Researcher: The target is a type II toxin-antitoxin system PemK/MazF family toxin from Alphaproteobacteria.

Target sequence: MALRFHPKRGAVLVCNFDTGFEVPEMVKRRPVIVVSPRHRTRHGLCTVVPLSTTPPAQVCDYHCTVKLDLPAPWRAPEMWVKADMVATVGFHRLDLIATKRGKDGKRRYLNIRMDDEQLANVQRAMLHGLGLSHLTEDD

Starting minibinder: SGEVTEDDVVALGEQIRKLADKYLGRGKYAKLADEIHEIVDDGLPKVQLIADPKEKLKMAKKVKAAFDKLLAKVKAEIAKVQQ

This is the structural model for those sequences.
Amino acid sequence: MALRFHPKRGAVLVCNFDTGFEVPEMVKRRPVIVVSPRHRTRHGLCTVVPLSTTPPAQVCDYHCTVKLDLPAPWRAPEMWVKADMVATVGFHRLDLIATKRGKDGKRRYLNIRMDDEQLANVQRAMLHGLGLSHLTEDD
Amino acid sequence: SGEVTEDDVVALGEQIRKLADKYLGRGKYAKLADEIHEIVDDGLPKVQLIADPKEKLKMAKKVKAAFDKLLAKVKAEIAKVQQ
Repeated sequence: MALRFHPKRGAVLVCNFDTGFEVPEMVKRRPVIVVSPRHRTRHGLCTVVPLSTTPPAQVCDYHCTVKLDLPAPWRAPEMWVKADMVATVGFHRLDLIATKRGKDGKRRYLNIRMDDEQLANVQRAMLHGLGLSHLTEDD
Repeated sequence: SGEVTEDDVVALGEQIRKLADKYLGRGKYAKLADEIHEIVDDGLPKVQLIADPKEKLKMAKKVKAAFDKLLAKVKAEIAKVQQ
């Protein structure tokens, strides 16, 4: 179900990369972190980085991990943030994360958001991925 | 029926955003317009996050009432700016 509001920066959502994306771009439905704020004059878009349960073949400075309690198929002790794979997407690609149907037969939507430290780690990894490592050294 | 749906709340939120952008979106009022957008973006997920149809309609009615008050305040602020 497409998102009907602008998500907060740090929100964790599902992004559909099935249409218009091709390997080696991100493909499939994946959890993502919203890394852009709302911009008043830009409607229906946000910028995201993907999460994966699979570690990268080689861990680089544009990778980091976060601990999230996500339902299957993304349940893992830690999620890998691939902060080099930045994409700006429309809300039509974004869904709320839903649990499997519980004991009462009902799904629940999750409202997961990074804390400030988690978001700062993601942002630092993004700067490395953009070739802006010198900006991670400011006090 | 006469029930308030999620679509009704989304449409009301869009009306509020459009008025805020048109009349409050420039100069010294831009921060007020940003706050209005944030209130709308805080209200809409309260409805969308509810999966149960009956509970969703109850929340939609509640959020619509809050958005009706917001719309009245936005119109009052617009009237001040136009004077």

All structures and outcomes here are computed predictions, with no binding measured.

The first trial is A30L/L49E. On the binder's second helix, A30 grazes target R40, while L49 rests against target L96, Y109 and N111. What happens?

Modeller: The variant scores far below the starting design, our template, and has no reliable bound pose. A charge beside the target's leucine and tyrosine may be costly, though A30L could contribute.

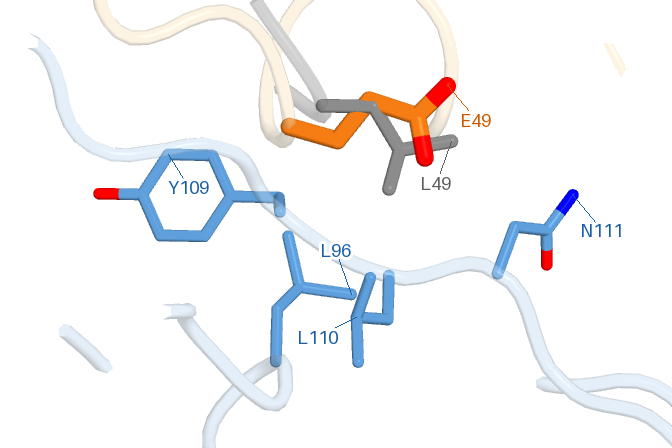
L49E overlaid on the earlier design's pose, with the old side chain gray, the new one orange and target L96, Y109, L110 and N111 blue. Throughout, dashed lines are the polar contacts of just the one model drawn; a bond that most other predictions lack is treated as absent in the text.

Researcher: On the same helix, D42 forms a salt bridge with target K8, and L44 touches target F5. What about D42E/L44H?

Modeller: It underperforms in silico, and its placement is uncertain. Glutamate keeps the charge but reaches farther, and histidine is more polar than leucine, so either might disturb the fit.

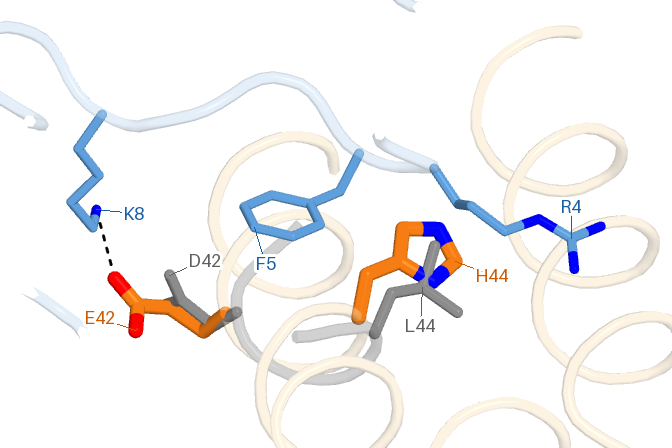
D42E/L44H beside target R4, F5 and K8.

Researcher: And D42N/L44Y, at those same contacts?

Modeller: By the model, it is far less likely to bind, with no dependable pose. Asparagine removes the charge facing target K8, and tyrosine may crowd target F5.

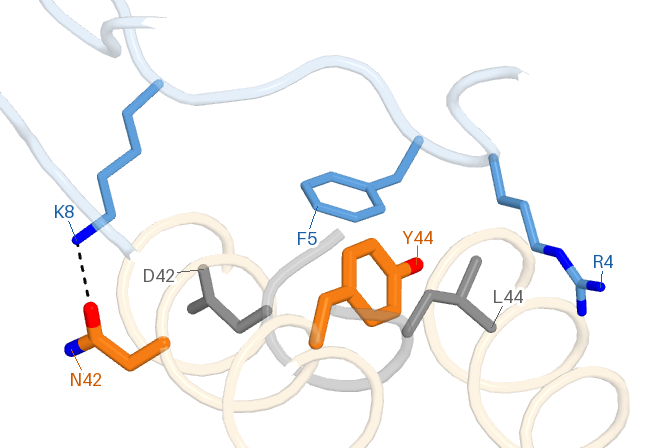
D42N/L44Y beside target R4, F5 and K8.

Researcher: Next is D41T/L49S. Binder D41 touches target H6, hydrogen-bonds to its backbone and pairs with target R38. L49 covers the patch around target L96.

Modeller: This falls far below the template, without a convincing pose. Threonine cannot form the salt bridge and serine offers little hydrophobic surface, so both may hurt.

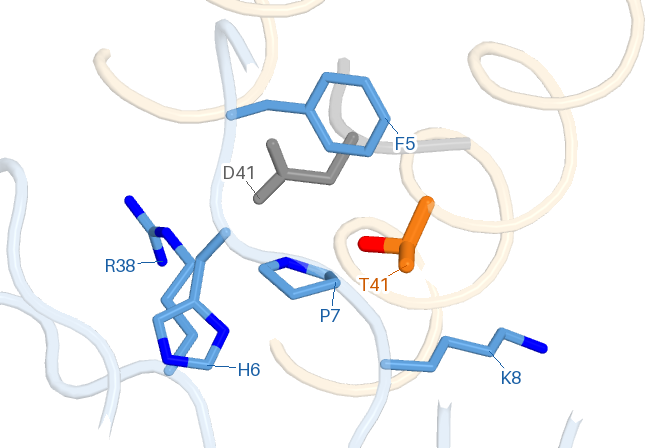
D41T near target F5, H6, K8 and R38.

Researcher: What of D21Y/D34W? D21, on the first helix, skims target R40 and H43. D34, on the second, has a salt bridge with target R40 and a backbone hydrogen bond with target R38.

Modeller: It underperforms badly in silico, and no clear complex emerges. Bulky aromatics are plausibly poor substitutes for acids beside these arginines.

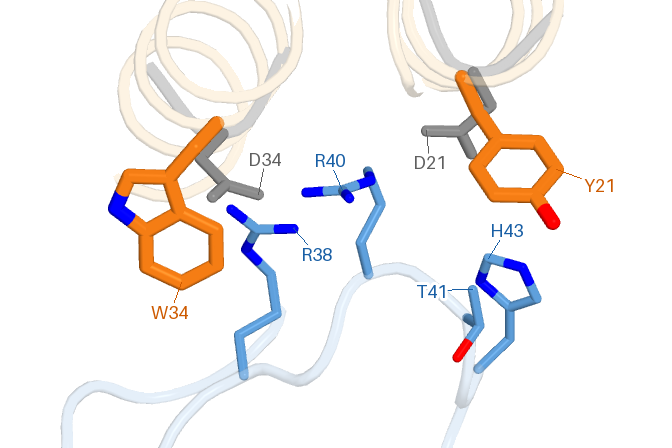
D21Y/D34W overlaid on the earlier design's pose, near target R38, R40 and H43.

Researcher: D41F/D42L replaces the acids facing target H6, R38 and K8. How does it fare?

Modeller: It scores far below the template and cannot be placed reliably. Hydrophobic side chains probably leave that basic patch without charge partners.

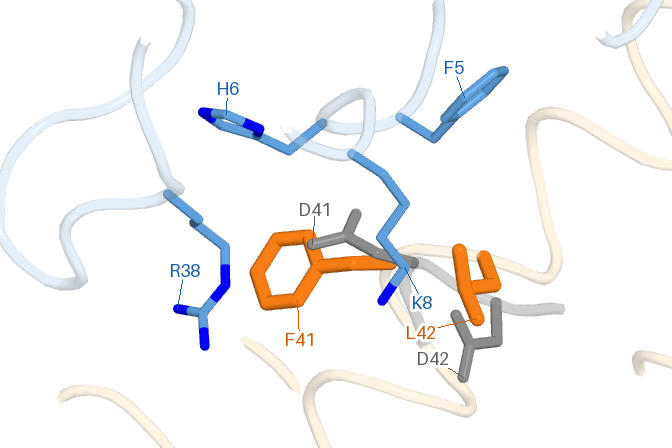
D41F/D42L overlaid on the earlier design's pose, near target H6, K8 and R38.

Researcher: Now H37N/Q48R, both on the second helix. H37 lies against target R38 and R40, hydrogen-bonding to R38. Q48 bonds to the backbone of target A2 and R4 and touches R4, F5 and L96.

Modeller: The model rates it less likely to bind. N37 keeps target R38 but loses R40. R48 touches target M1 and L96 and pairs with D95, which may not repay the lost backbone bonds.

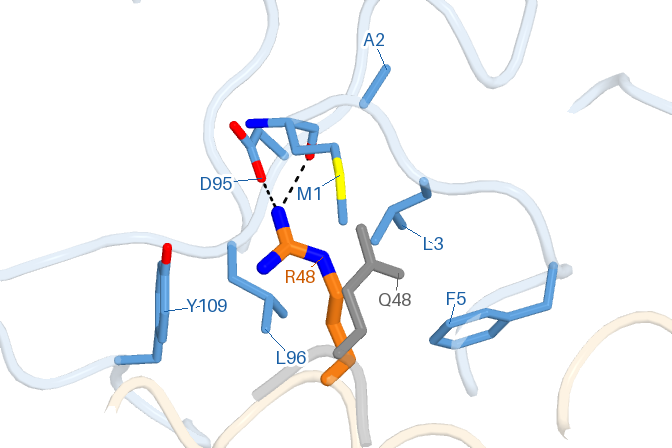
Q48R among target M1, A2, F5, D95 and L96.

Researcher: And H37W/Q48M, at those same positions?

Modeller: That pair scores far lower than the template, with no trustworthy pose. Methionine cannot reproduce glutamine's hydrogen bonds, a possible cause, but this trial doesn't separate the mutations.

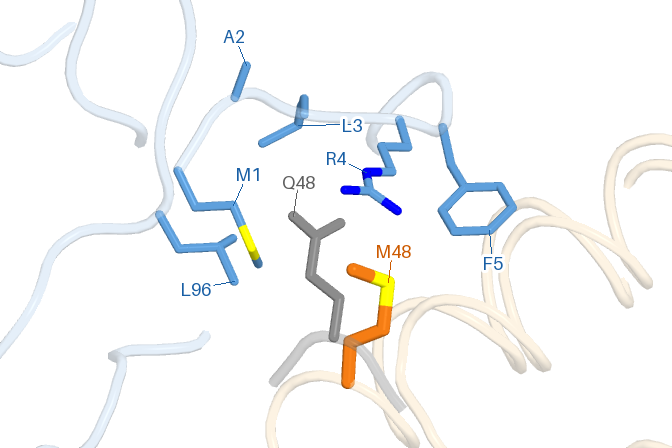
Q48M among target A2, R4, F5 and L96.

Researcher: What about L44F/I50N? L44 meets target F5, and I50, in the loop after the second helix, brushes target Y109.

Modeller: It underperforms in silico. Both contacts persist, but binder D41 loses its hydrogen bond and packing with target H6. The mutations may shift how the helix sits.

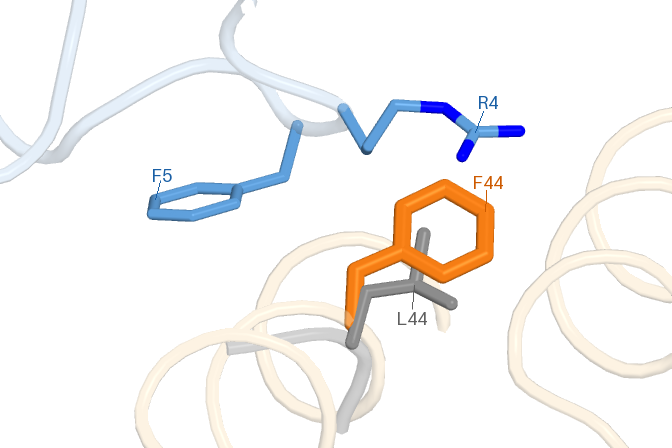
L44F beside target R4 and F5.

Researcher: Then D7T/E38S. D7, on the first helix, forms a salt bridge with target R4. E38, on the second, lightly contacts target K8 and R38.

Modeller: Binding is far less likely by the model, and the pose is unresolved. Removing acids presumably weakens attraction to this positive surface.

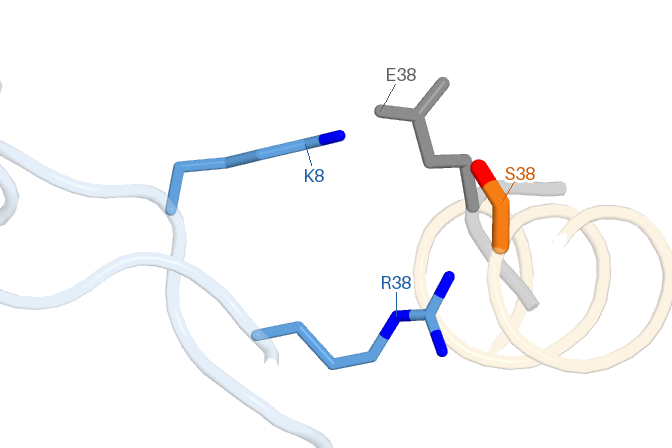
E38S near target K8 and R38.

Researcher: How does D21N/Q48E do? D21 sits at the edge of target R40 and H43, and Q48 bonds to the target backbone at A2 and R4.

Modeller: It scores below the template, with no settled pose. Unlike glutamine, glutamate cannot donate a side-chain hydrogen bond, which may matter, as may the charge lost at binder position 21.

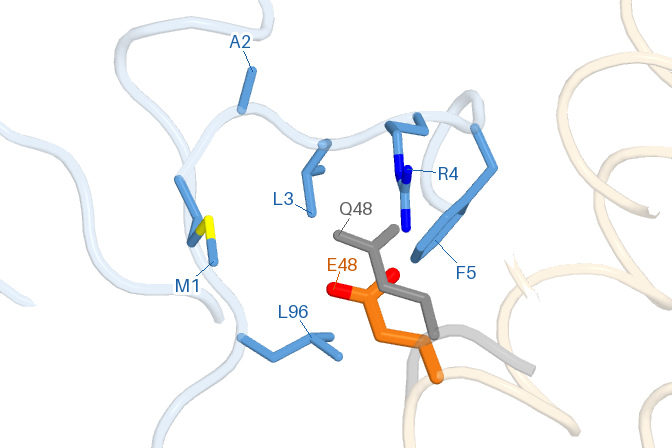
Q48E among target A2, R4, F5 and L96.

Researcher: Next is E14A/H37W. E14, on the first helix, has no stable target contact, while H37 lies against target R38 and R40.

Modeller: This outperforms the template in silico and replaces it. W37 and binder A33 pack against target R40. At target R38, the histidine's bond is gone, binder D42 gains a salt bridge, and D41 trades its salt bridge for a backbone hydrogen bond. A broad indole ring may suit arginine's flat charged group, although E14A could contribute. The result also points toward Q48M as the problem in H37W/Q48M.

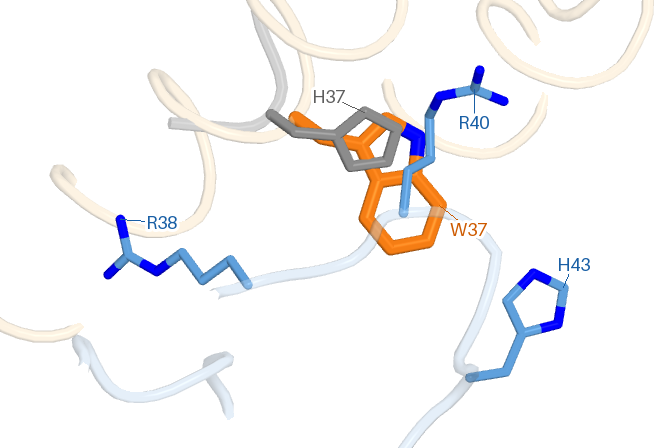
H37W beside target R38, R40 and H43.

Researcher: What about P45Q/I50V? P45, within the second helix, touches target F5, and I50 brushes target Y109.

Modeller: It scores above the template, so both mutations carry forward. Q45 keeps target F5 and hydrogen-bonds to N111, while V50 remains peripheral. Binder E38 switches its salt bridge from target R38 to K8, and binder R17 comes near the like charge of target R38. Replacing proline may steady the helix while adding a polar contact, but its effect isn't isolated.

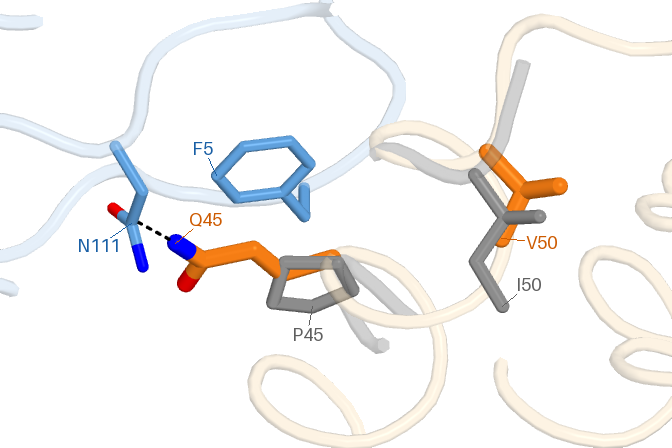
P45Q/I50V with target F5 and N111.

Researcher: And D7E/A66I? D7 pairs with target R4, and A66, on the third helix, makes no lasting target contact.

Modeller: By the model this is more likely to bind, and it becomes the template. E7 keeps the salt bridge. Target R38 gains salt bridges from binder E38 and D42 and a hydrogen bond from Q45, and parts from binder R17 and W37. E38 releases target K8. Better charge pairing around R38 may explain the gain, though neither mutated residue touches it.

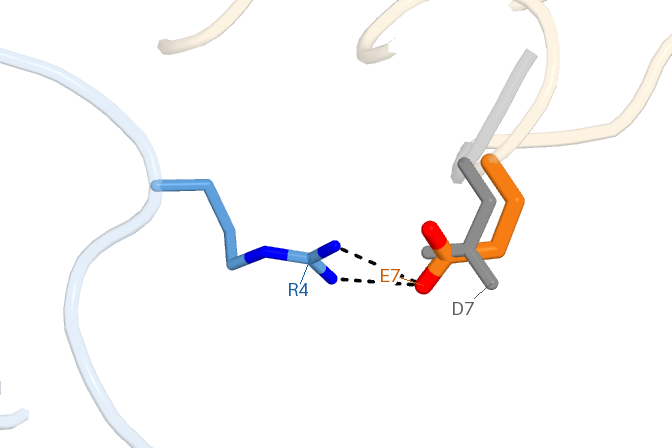
D7E beside target R4.

Researcher: W37H/V50I restores two starting residues. W37 currently leans on target R40, and V50 grazes target Y109. What follows?

Modeller: The reversal underperforms in silico. H37 touches target R38 instead, I50 stays marginal, and target R40 loses its salt bridge with binder D21 and its packing with A33. This supports the idea that tryptophan helps seat R40.

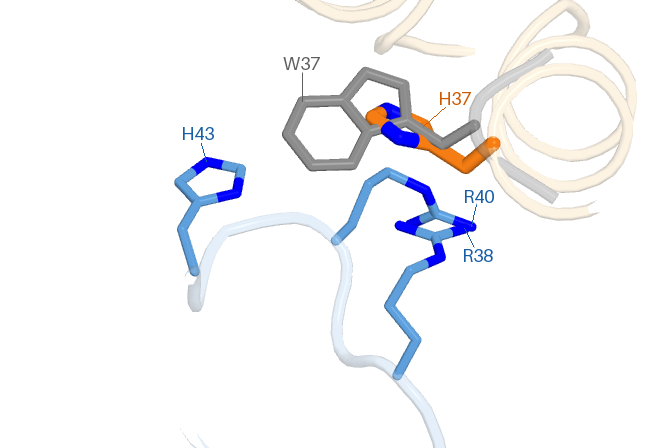
W37H beside target R38, R40 and H43.

Researcher: What does L12M/G13A do? Neither of these first-helix residues steadily contacts the target.

Modeller: It scores below the template. The new residues make no steady contact either, yet target R38 loses its bonds to binder E38, D42 and Q45. The effect seems indirect, and the contacts don't reveal its origin.

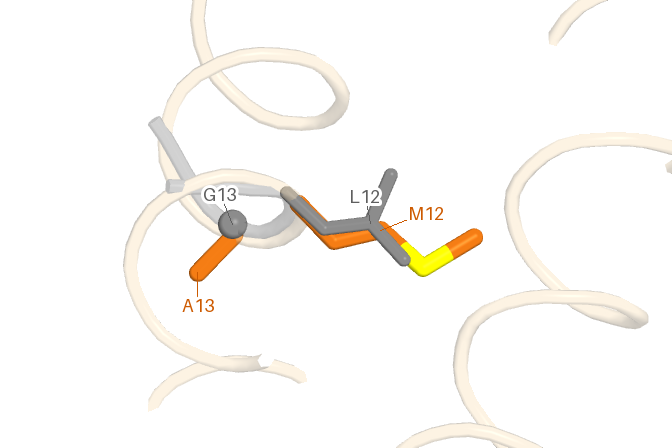
L12M/G13A, with no target residue close enough to draw.

Researcher: Now G25Y/L49V. G25, on the first helix, makes a backbone hydrogen bond with target R40. L49 touches target L96 and N111.

Modeller: The model finds it far less likely to bind. Y25 meets target T41 instead, V49 keeps only L96, and target R40 loses its D21 salt bridge and A33 packing. Tyrosine may disrupt the site around R40, while valine may be too short for its patch.

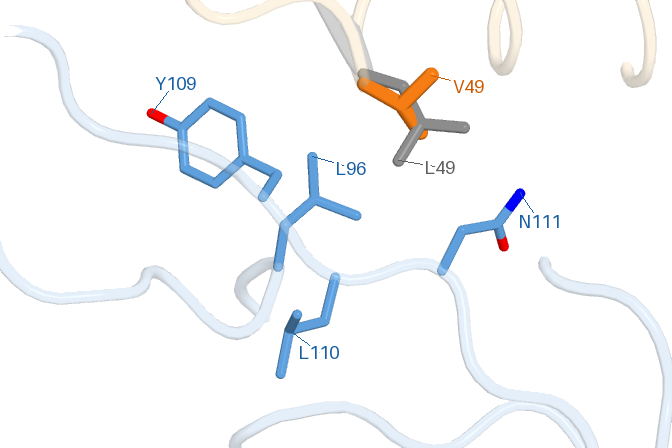
L49V near target L96, Y109 and N111.

Researcher: How about E38R/Q48N? Binder E38 pairs with target R38. Q48 bonds to the backbone of target A2 and R4 and touches L3, R4, F5 and L96.

Modeller: It underperforms by a wide margin in silico. The new arginine still touches target R38, but with a like charge, and binder D42 and Q45 lose their bonds there. N48 retains only target F5 and L96, probably being too short to reach the backbone.

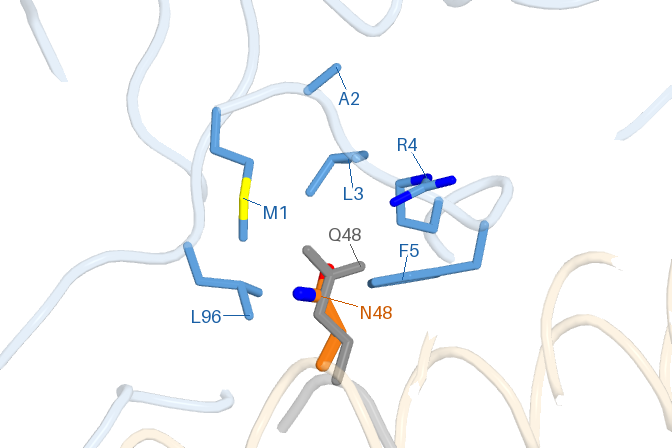
Q48N among target A2, L3, R4, F5 and L96.

Researcher: And A33Y/Q45D? On the second helix, A33 sits against target R40, while Q45 touches target F5 and hydrogen-bonds to R38.

Modeller: It scores far below the template and yields no reliable pose. Tyrosine may crowd target R40, and aspartate is shorter than glutamine and less suited to a helix.

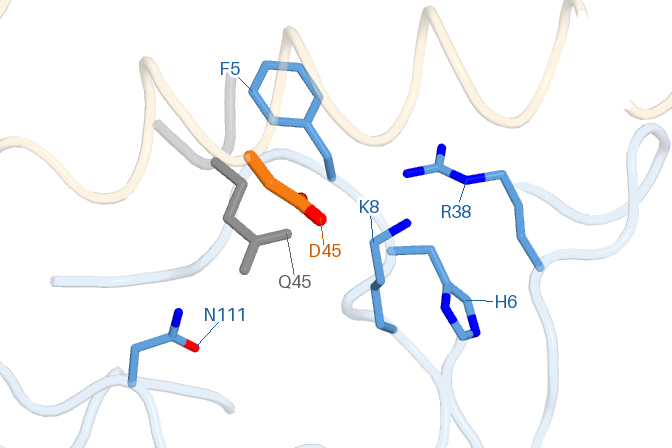
Q45D near target F5, K8, R38 and N111.

Researcher: Which design is best overall?

Modeller: The one carrying D7E/E14A/H37W/P45Q/I50V/A66I. It scores far above the start, and its interface is predicted with confidence.

Final sequence: SGEVTEEDVVALGAQIRKLADKYLGRGKYAKLADEIWEIVDDGLQKVQLVADPKEKLKMAKKVKAIFDKLLAKVKAEIAKVQQ

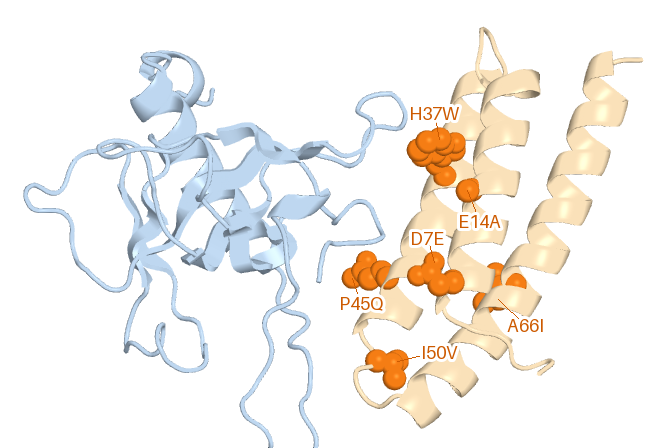
The final complex, with the target pale blue, the binder pale orange and side chains that differ from the start as orange spheres.

Researcher: What does this target want from a binder?

Modeller: The predictions favor acids facing its basic loops: binder E7 at target R4, D21 and D34 at R40, E38 at R38, and D42 at K8 and R38, with binder D41 bonding to the backbone of target H6. Around target R40, they favor the binder's broad W37 alongside small G25, A30 and A33. Farther along the second helix, they favor glutamine at 45 for target F5 and R38, glutamine at 48 for the backbone of target A2 and R4, and leucine at 44 and 49, the latter against target L96 and N111.

They disfavor removing or reversing those acids' charges, enlarging the small residues around target R40, replacing binder Q48 or L44, and making L49 shorter or polar. Because the mutations come in pairs, each single-position preference remains an inference.